Designing a minibinder for molybdopterin converting factor subunit 1

The binder covers a patch of strands and loops on an archaeal molybdopterin converting factor subunit 1. This surface offers exposed aromatic rings, a proline-rich loop and several charged side chains.

The target sequence: MRVQVKLFASYREVVGVRQLAWTLRDGETLGALVDAVVDAYPRLRGHRDTMFLAVNRAYAQPDVVLRDGDEVALLPPVSGGFE

The starting binder, 88 residues long, meets it with helices 1, 2 and 4: SLFIIALNKLINSKSFQNLFKELNEIDIEDVDKLAEKFQDDIIDAQLEGIKDKKKKKKIKKKLKEFMKHVVDYVKEMKREELEKKANQ

Predicted starting complex, target first:
Amino acid sequence: MRVQVKLFASYREVVGVRQLAWTLRDGETLGALVDAVVDAYPRLRGHRDTMFLAVNRAYAQPDVVLRDGDEVALLPPVSGGFE
Amino acid sequence: SLFIIALNKLINSKSFQNLFKELNEIDIEDVDKLAEKFQDDIIDAQLEGIKDKKKKKKIKKKLKEFMKHVVDYVKEMKREELEKKANQ
């Protein structure tokens, strides 16, 4: 399945783009997506547990199962905290 | 840290989740007013266990920054929705 990952605030600066198309296996969770994003962009490591997560503009927990075409938003709590 | 604890309490609170849902449902013109009306009370509720006034002030400032990120996100999504409708 394919999902759109939208990055906000300092996450855009760290990753360098506003959004990414992400390919996952069918039935994967939001938590699995976040793990994959952090693995690809290690500067986000350590922020995993404090990200604000939304799926299709609804607040979402990491155990939510993603669907093809979902819009996932990742927001940092504050602007700093990167090394 | 005290900020991360307060942030998690805020995000998982019923009051924040209800505000977030409502922010996503209203017109873009009203988003700032609704957030300003409720966010301070919602934030202050998460800080009542913190006795150090200097730490409390710093955490409140950071939680206000988080709320600004939430409001900016909601507004950006609403602009995209309006742009899609205008192009149909």
């Amino acid at each position: 399945m394919r999902v759109q990952v939208k990055l906000f605030a300092s996450y855009r600066e760290v990753v360098g783009v506003r959004q990414l198309a992400w390919t996952l296996r069918d039935g994967e969770t939001l938590g699995a997506l976040v793990d994959a994003v952090v693995d690809a962009y290690p500067r986000l490591r350590g922020h995993r547990d404090t990200m604000f997560l939304a799926v299709n503009r609804a607040y979402a927990q990491p155990d939510v199962v993603l669907r093809d075409g979902d819009e996932v938003a990742l927001l940092p709590p504050v602007s700093g905290g990167f090394e | 840290s005290l900020f991360i604890i307060a942030l998690n309490k805020l995000i998982n609170s019923k009051s924040f989740q209800n505000l977030f849902k409502e922010l996503n449902e209203i017109d873009i013109e009203d988003v700032d007013k609704l957030a300003e009306k409720f966010q301070d009370d919602i934030i202050d509720a998460q800080l009542e266990g913190i006795k150090d006034k200097k730490k409390k002030k710093k955490i409140k400032k950071k939680l206000k920054e988080f709320m600004k990120h939430v409001v900016d996100y909601v507004k950006e999504m609403k602009r995209e929705e309006l742009e899609k409708k205008a192009n149909q």

All structures and binding outcomes here are computed predictions, not laboratory measurements. Each trial makes replacements in the parent sequence, meaning the best binder so far.

Trial 1 makes L7E and I11R in helix 1, where L7 rests on target P77 and I11 on target F52 and Y59. Is complex formation favoured or disfavoured?

Result: Disfavoured, in the prediction. E7 hydrogen-bonds to the target backbone at V78, and R11 at T50 and M51, but binder F3 and E65 lose loop contacts. The new bonds may not repay the cost of partly burying two charges.

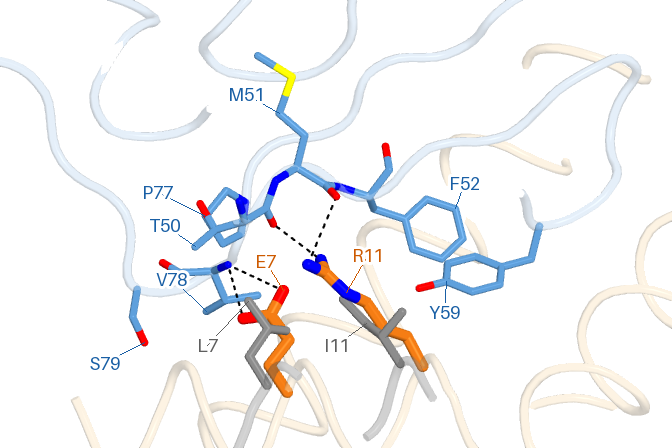
L7E and I11R near target F52, Y59 and P77, with old side chains gray, new ones orange and target residues blue. These views use one predicted model apiece and draw its polar contacts as dashes; the text goes by what most predictions agree on, which may be fewer bonds.

Trial 2 makes H69W in helix 4. H69 sits against target A9, P76 and V78 and hydrogen-bonds to the P76 backbone. Should this variant bind worse than the parent sequence?

Result: Yes, it is predicted to bind far worse. No reliable binding arrangement emerges, perhaps because tryptophan is too bulky for this space.

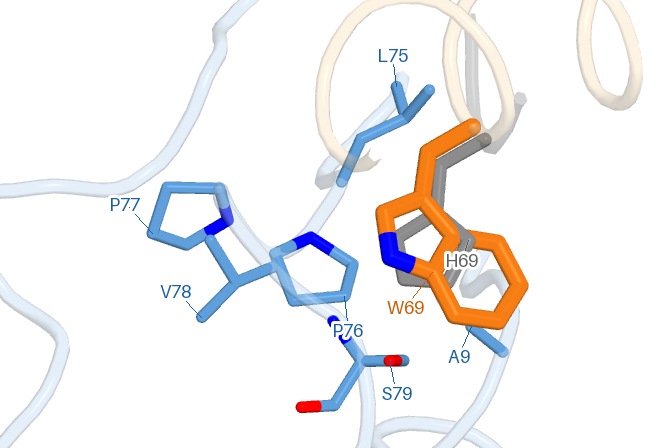
H69W beside target A9, P76 and V78.

Trial 3 pairs N8H in helix 1 with M77E in helix 4. N8 has no stable partner, while M77 touches target K6, F8 and R57. Do the replacements undermine what the parent sequence does well?

Result: No, predicted binding improves, and both are carried forward. H8 hydrogen-bonds to the backbone of target D49, and E77 forms salt bridges with target K6 and R57, despite the nearby negative charge of target E71. Either replacement, or both, could explain the gain.

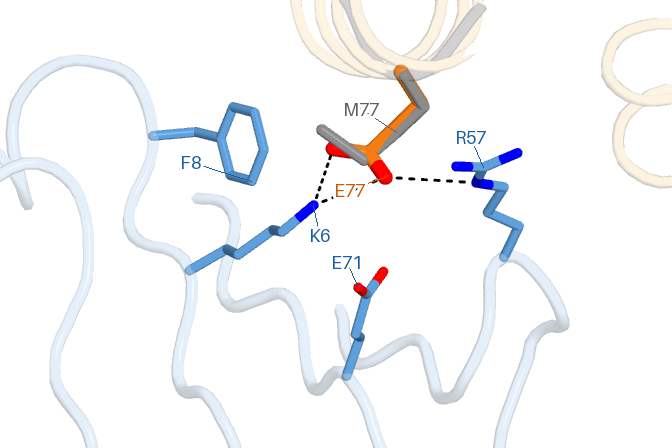
M77E among target K6, F8, R57 and E71.

Trial 4 makes I11H, replacing the helix 1 isoleucine that lies on target F52 and Y59. Does this loosen the binder's hold?

Result: No, the modelled hold becomes firmer, and H11 joins the parent sequence. It touches the same two rings, while binder E65 and H69 each lose a hydrogen bond. A flat imidazole may suit aromatic neighbours, but the contacts alone do not explain the improvement.

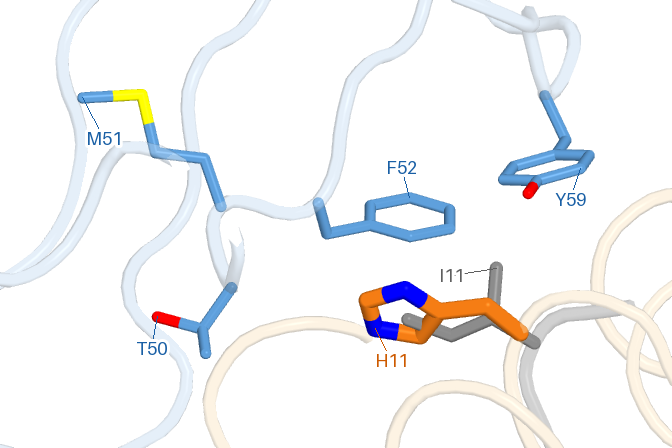
I11H beside target F52 and Y59.

Trial 5 makes E81D in helix 4, shortening an acid that forms a salt bridge with target R57. Does this favour or disfavour the complex?

Result: Neither; predicted binding is about the same, and E81 stays. Aspartate keeps the bridge, suggesting that either length can deliver the charge.

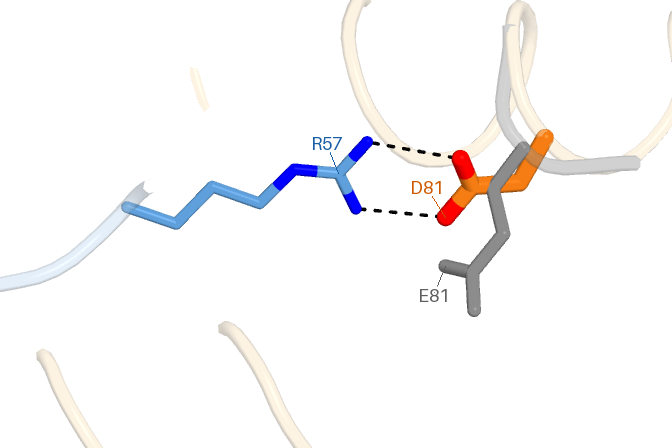
E81D beside target R57.

Trial 6 makes F3W in helix 1, enlarging a ring that rests on target P77 and V78. Should we expect weaker binding?

Result: No, expected binding is much the same, so F3 remains. Tryptophan touches the same pair, and its extra surface apparently adds little.

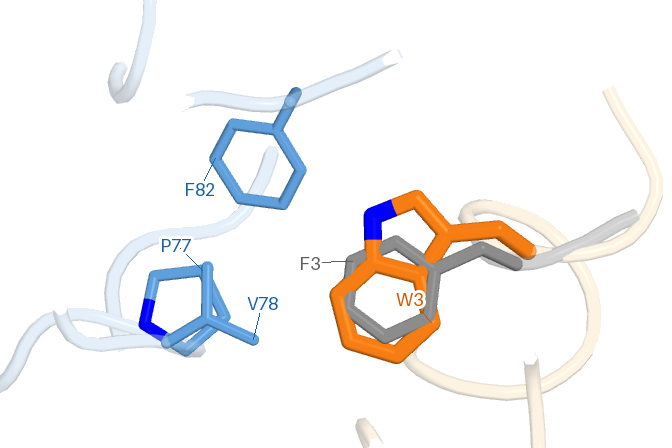
F3W near target P77, V78 and F82.

Trial 7 makes K62M in helix 4, where the lysine leans on target V78. Does removing its charge undermine the interface?

Result: No, the variant keeps pace in the prediction, and K62 stays. Methionine also touches target V78, so this contact probably depends on the flexible nonpolar stretch both side chains offer.

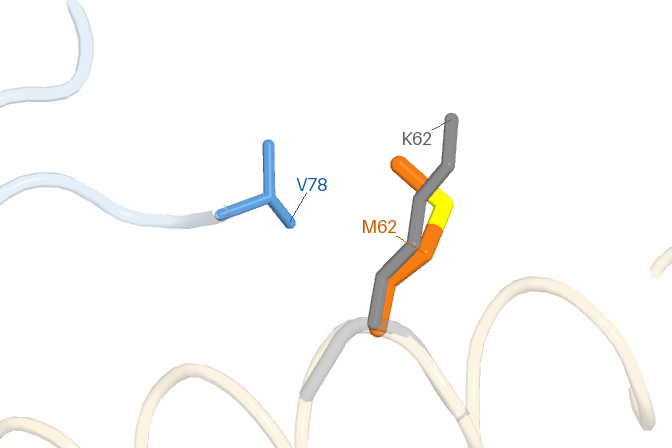
K62M beside target V78.

Trial 8 combines I4L in helix 1 with E76P in helix 4. I4 touches target T50, while E76 lies against target F8 and forms salt bridges with target R12 and R18. Is the hold reduced?

Result: Yes, the predicted hold is greatly reduced, and the binder cannot be placed with confidence. Proline removes the charge and tends to disrupt helices, making it the likelier cause, though I4L is not tested alone.

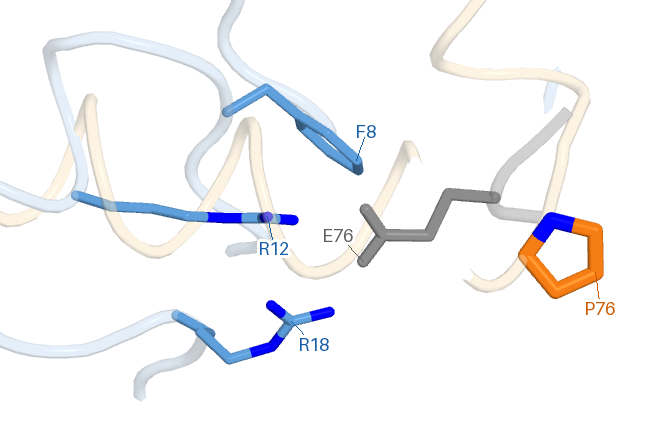
E76P, laid onto the earlier design's pose, near target F8, R12 and R18.

Trial 9 makes E81P, replacing the helix 4 acid paired with target R57. Is complex formation favoured or disfavoured?

Result: Disfavoured, as computed. P81 makes no lasting target contact, and binder N24 loses a hydrogen bond to target R57. Binder E77 gains a bridge to that arginine, but this seemingly cannot offset the lost acid or a disturbed helix.

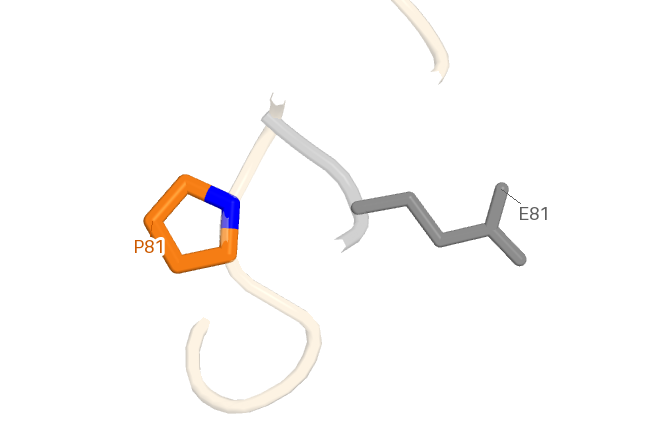
E81P, with the old binder laid onto the new pose and no target residue near enough to draw.

Trial 10 adds two hydroxyls to helix 2 through F16Y and F20Y. Both phenylalanines touch target F52, and F20 also meets target R57, A58 and Y59. Should this variant bind worse than the parent sequence?

Result: Yes, far worse by prediction. Y20 gains a hydrogen bond to the target R57 backbone, but Y16 only grazes target F52, and binder N12 and Q17 lose contacts. This nonpolar cluster may accommodate one or both hydroxyls poorly.

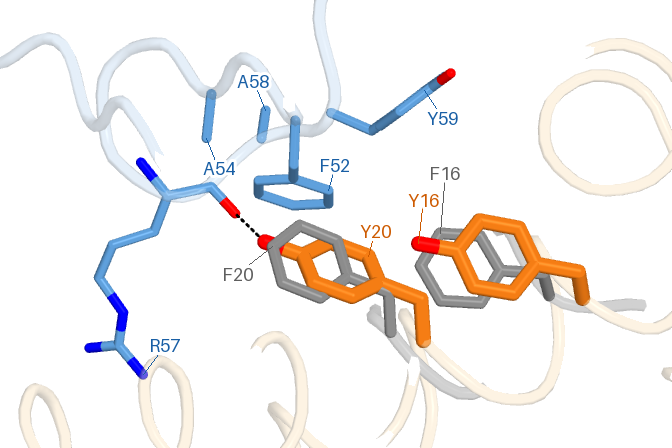
F16Y and F20Y around target F52, R57, A58 and Y59.

Trial 11 makes H8Q in helix 1 and Y73N in helix 4. H8 bonds to the target D49 backbone, and Y73 covers target F8, A54, A73 and L75. Do these replacements undermine the parent sequence?

Result: Yes, predicted binding suffers severely, and no dependable model of the complex emerges. Small, polar asparagine probably cannot cover the hydrophobic strand surface, although losing H8 may contribute.

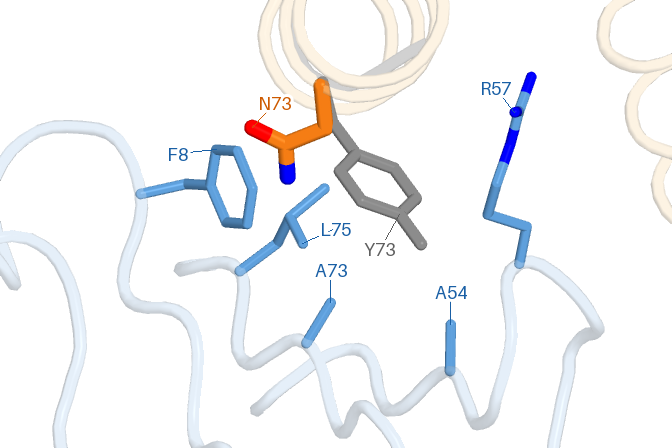
Y73N, laid onto the earlier design's pose, near target F8, A54, A73 and L75.

Trial 12 makes V70A and E76Q in helix 4. V70 only brushes target L75, whereas E76 touches target F8 and pairs with target R12 and R18. Does the hold weaken?

Result: Yes, the computed hold weakens sharply. Q76 has no consistent partner, A70 meets target F52, and binder F3, H8 and H11 lose contacts. Losing the salt bridges plausibly lets the binder shift, but the smaller alanine could also alter its packing.

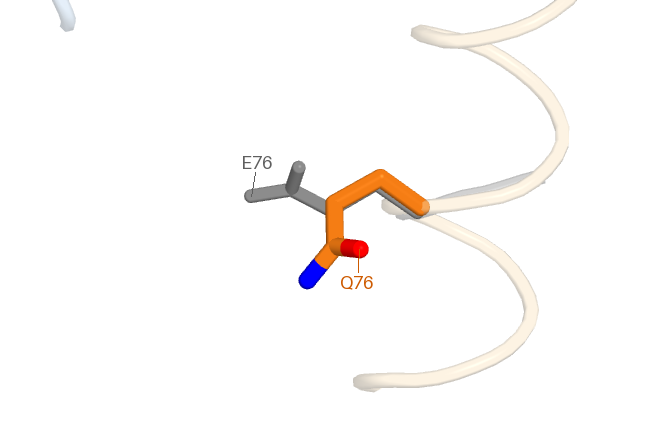
E76Q, with the old binder laid onto the new pose and no target residue within drawing range.

Trial 13 makes F20L in helix 2, replacing the ring that spans target F52, R57, A58 and Y59. Does leucine favour or disfavour the complex?

Result: It is predicted to disfavour it. Of those partners, L20 keeps only Y59, suggesting that this position needs the ring's breadth as well as its hydrophobicity.

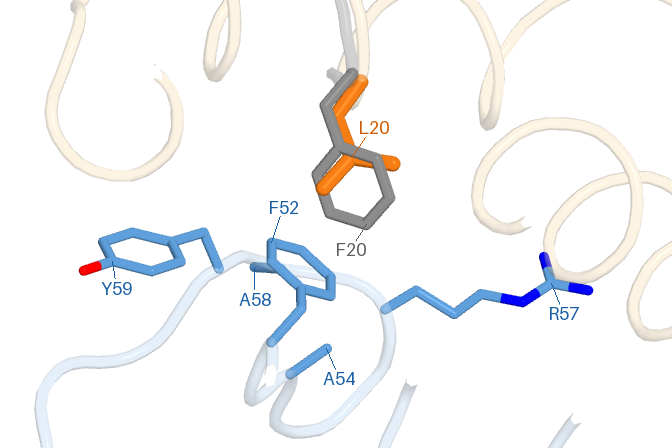
F20L among target F52, R57, A58 and Y59.

Trial 14 joins H11Q in helix 1 to F16Y in helix 2. Both old residues touch target F52, and H11 also touches target Y59. Should binding fall below that of the parent sequence?

Result: Yes, predicted binding falls far below it. Q11 keeps target Y59 but loses F52, which Y16 still touches. The missing ring or the added hydroxyl could be responsible; F16Y appears in two large setbacks, but never alone.

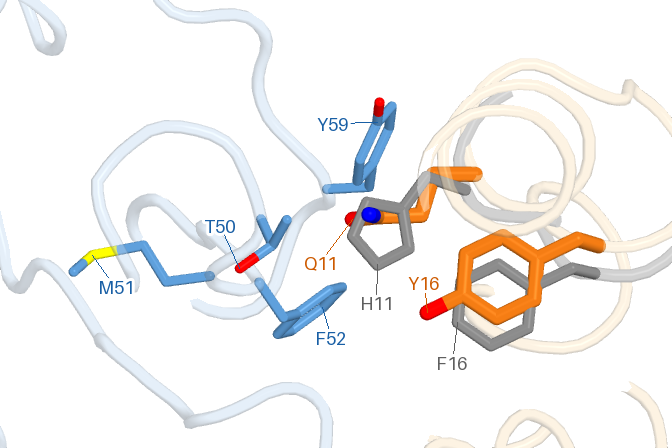
H11Q and F16Y beside target F52 and Y59.

Trial 15 makes F66Y and H69N in helix 4. F66 contacts target F52 and P77, sharing a backbone hydrogen bond with the latter, and H69 meets target A9, P76 and V78. Does this pair undermine the interface?

Result: Yes, modelled binding is worse. Y66 keeps its packing but loses the backbone bond, and N69 makes only glancing contacts. Either replacement may loosen the fit against the target's loop.

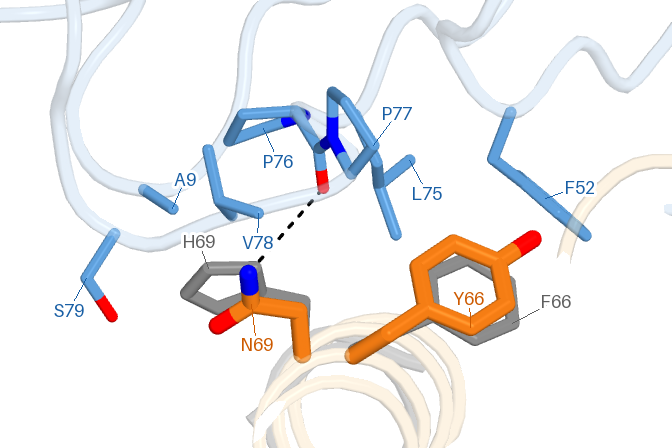
F66Y and H69N near target A9, F52, P76 and P77.

Trial 16 makes N12T in helix 1, where asparagine hydrogen-bonds to target Y59 and Q61. Does this reduce the binder's hold?

Result: No, the predicted hold is about the same, and N12 stays. T12 scarcely reaches either partner, and binder H8 loses its bond to target D49. These bonds may contribute little, perhaps because water can replace them.

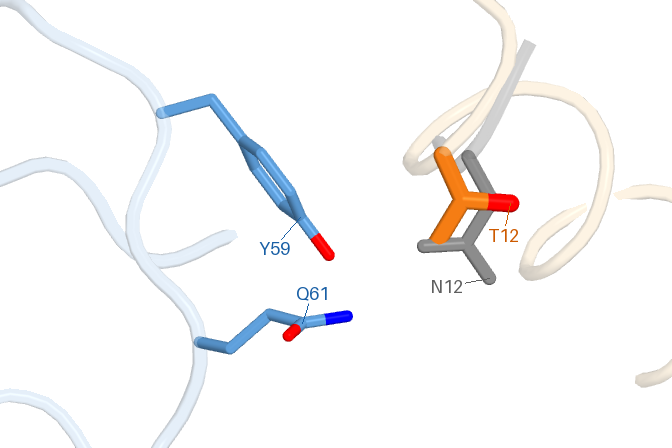
N12T beside target Y59 and Q61.

The best design comes from trial 4, carries N8H, I11H and M77E, and is predicted to bind far better than the start: SLFIIALHKLHNSKSFQNLFKELNEIDIEDVDKLAEKFQDDIIDAQLEGIKDKKKKKKIKKKLKEFMKHVVDYVKEEKREELEKKANQ

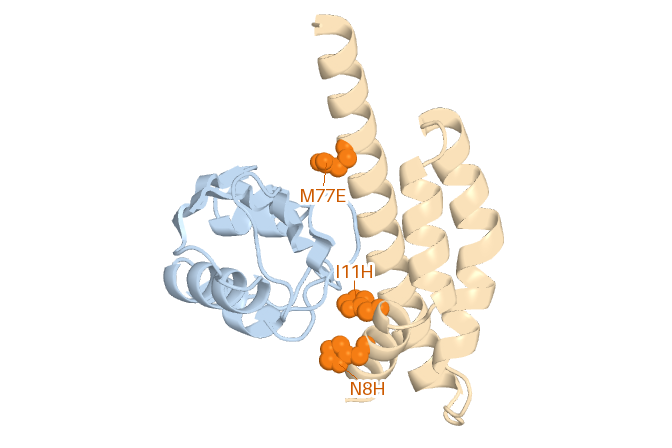
The final complex, with the target pale blue, the binder pale orange and the side chains changed by N8H, I11H and M77E as orange spheres.

What, then, does this target want? The predictions favour rings around target F52 and Y59: binder H11 and F20, each supported by a single replacement, and probably F16. They also appear to favour binder Y73 over the hydrophobic strands, with F66 and a medium-sized H69 against the proline-rich loop.

Facing the target's basic residues, the predictions favour acids: binder E76 for target R12 and R18, E77 for target K6, and either glutamate or aspartate at 81 for target R57. The evidence for E76 and E77, like that for H8, comes from paired replacements. Binder positions 3, 12 and 62 tolerate the alternatives tried.

The predictions argue against tryptophan at binder position 69, leucine at 20 and proline in helix 4. Less certainly, they discourage hydroxyls at 16 and 20, charges at 7 and 11 together, a small polar residue at 73 and loss of the charge at 76.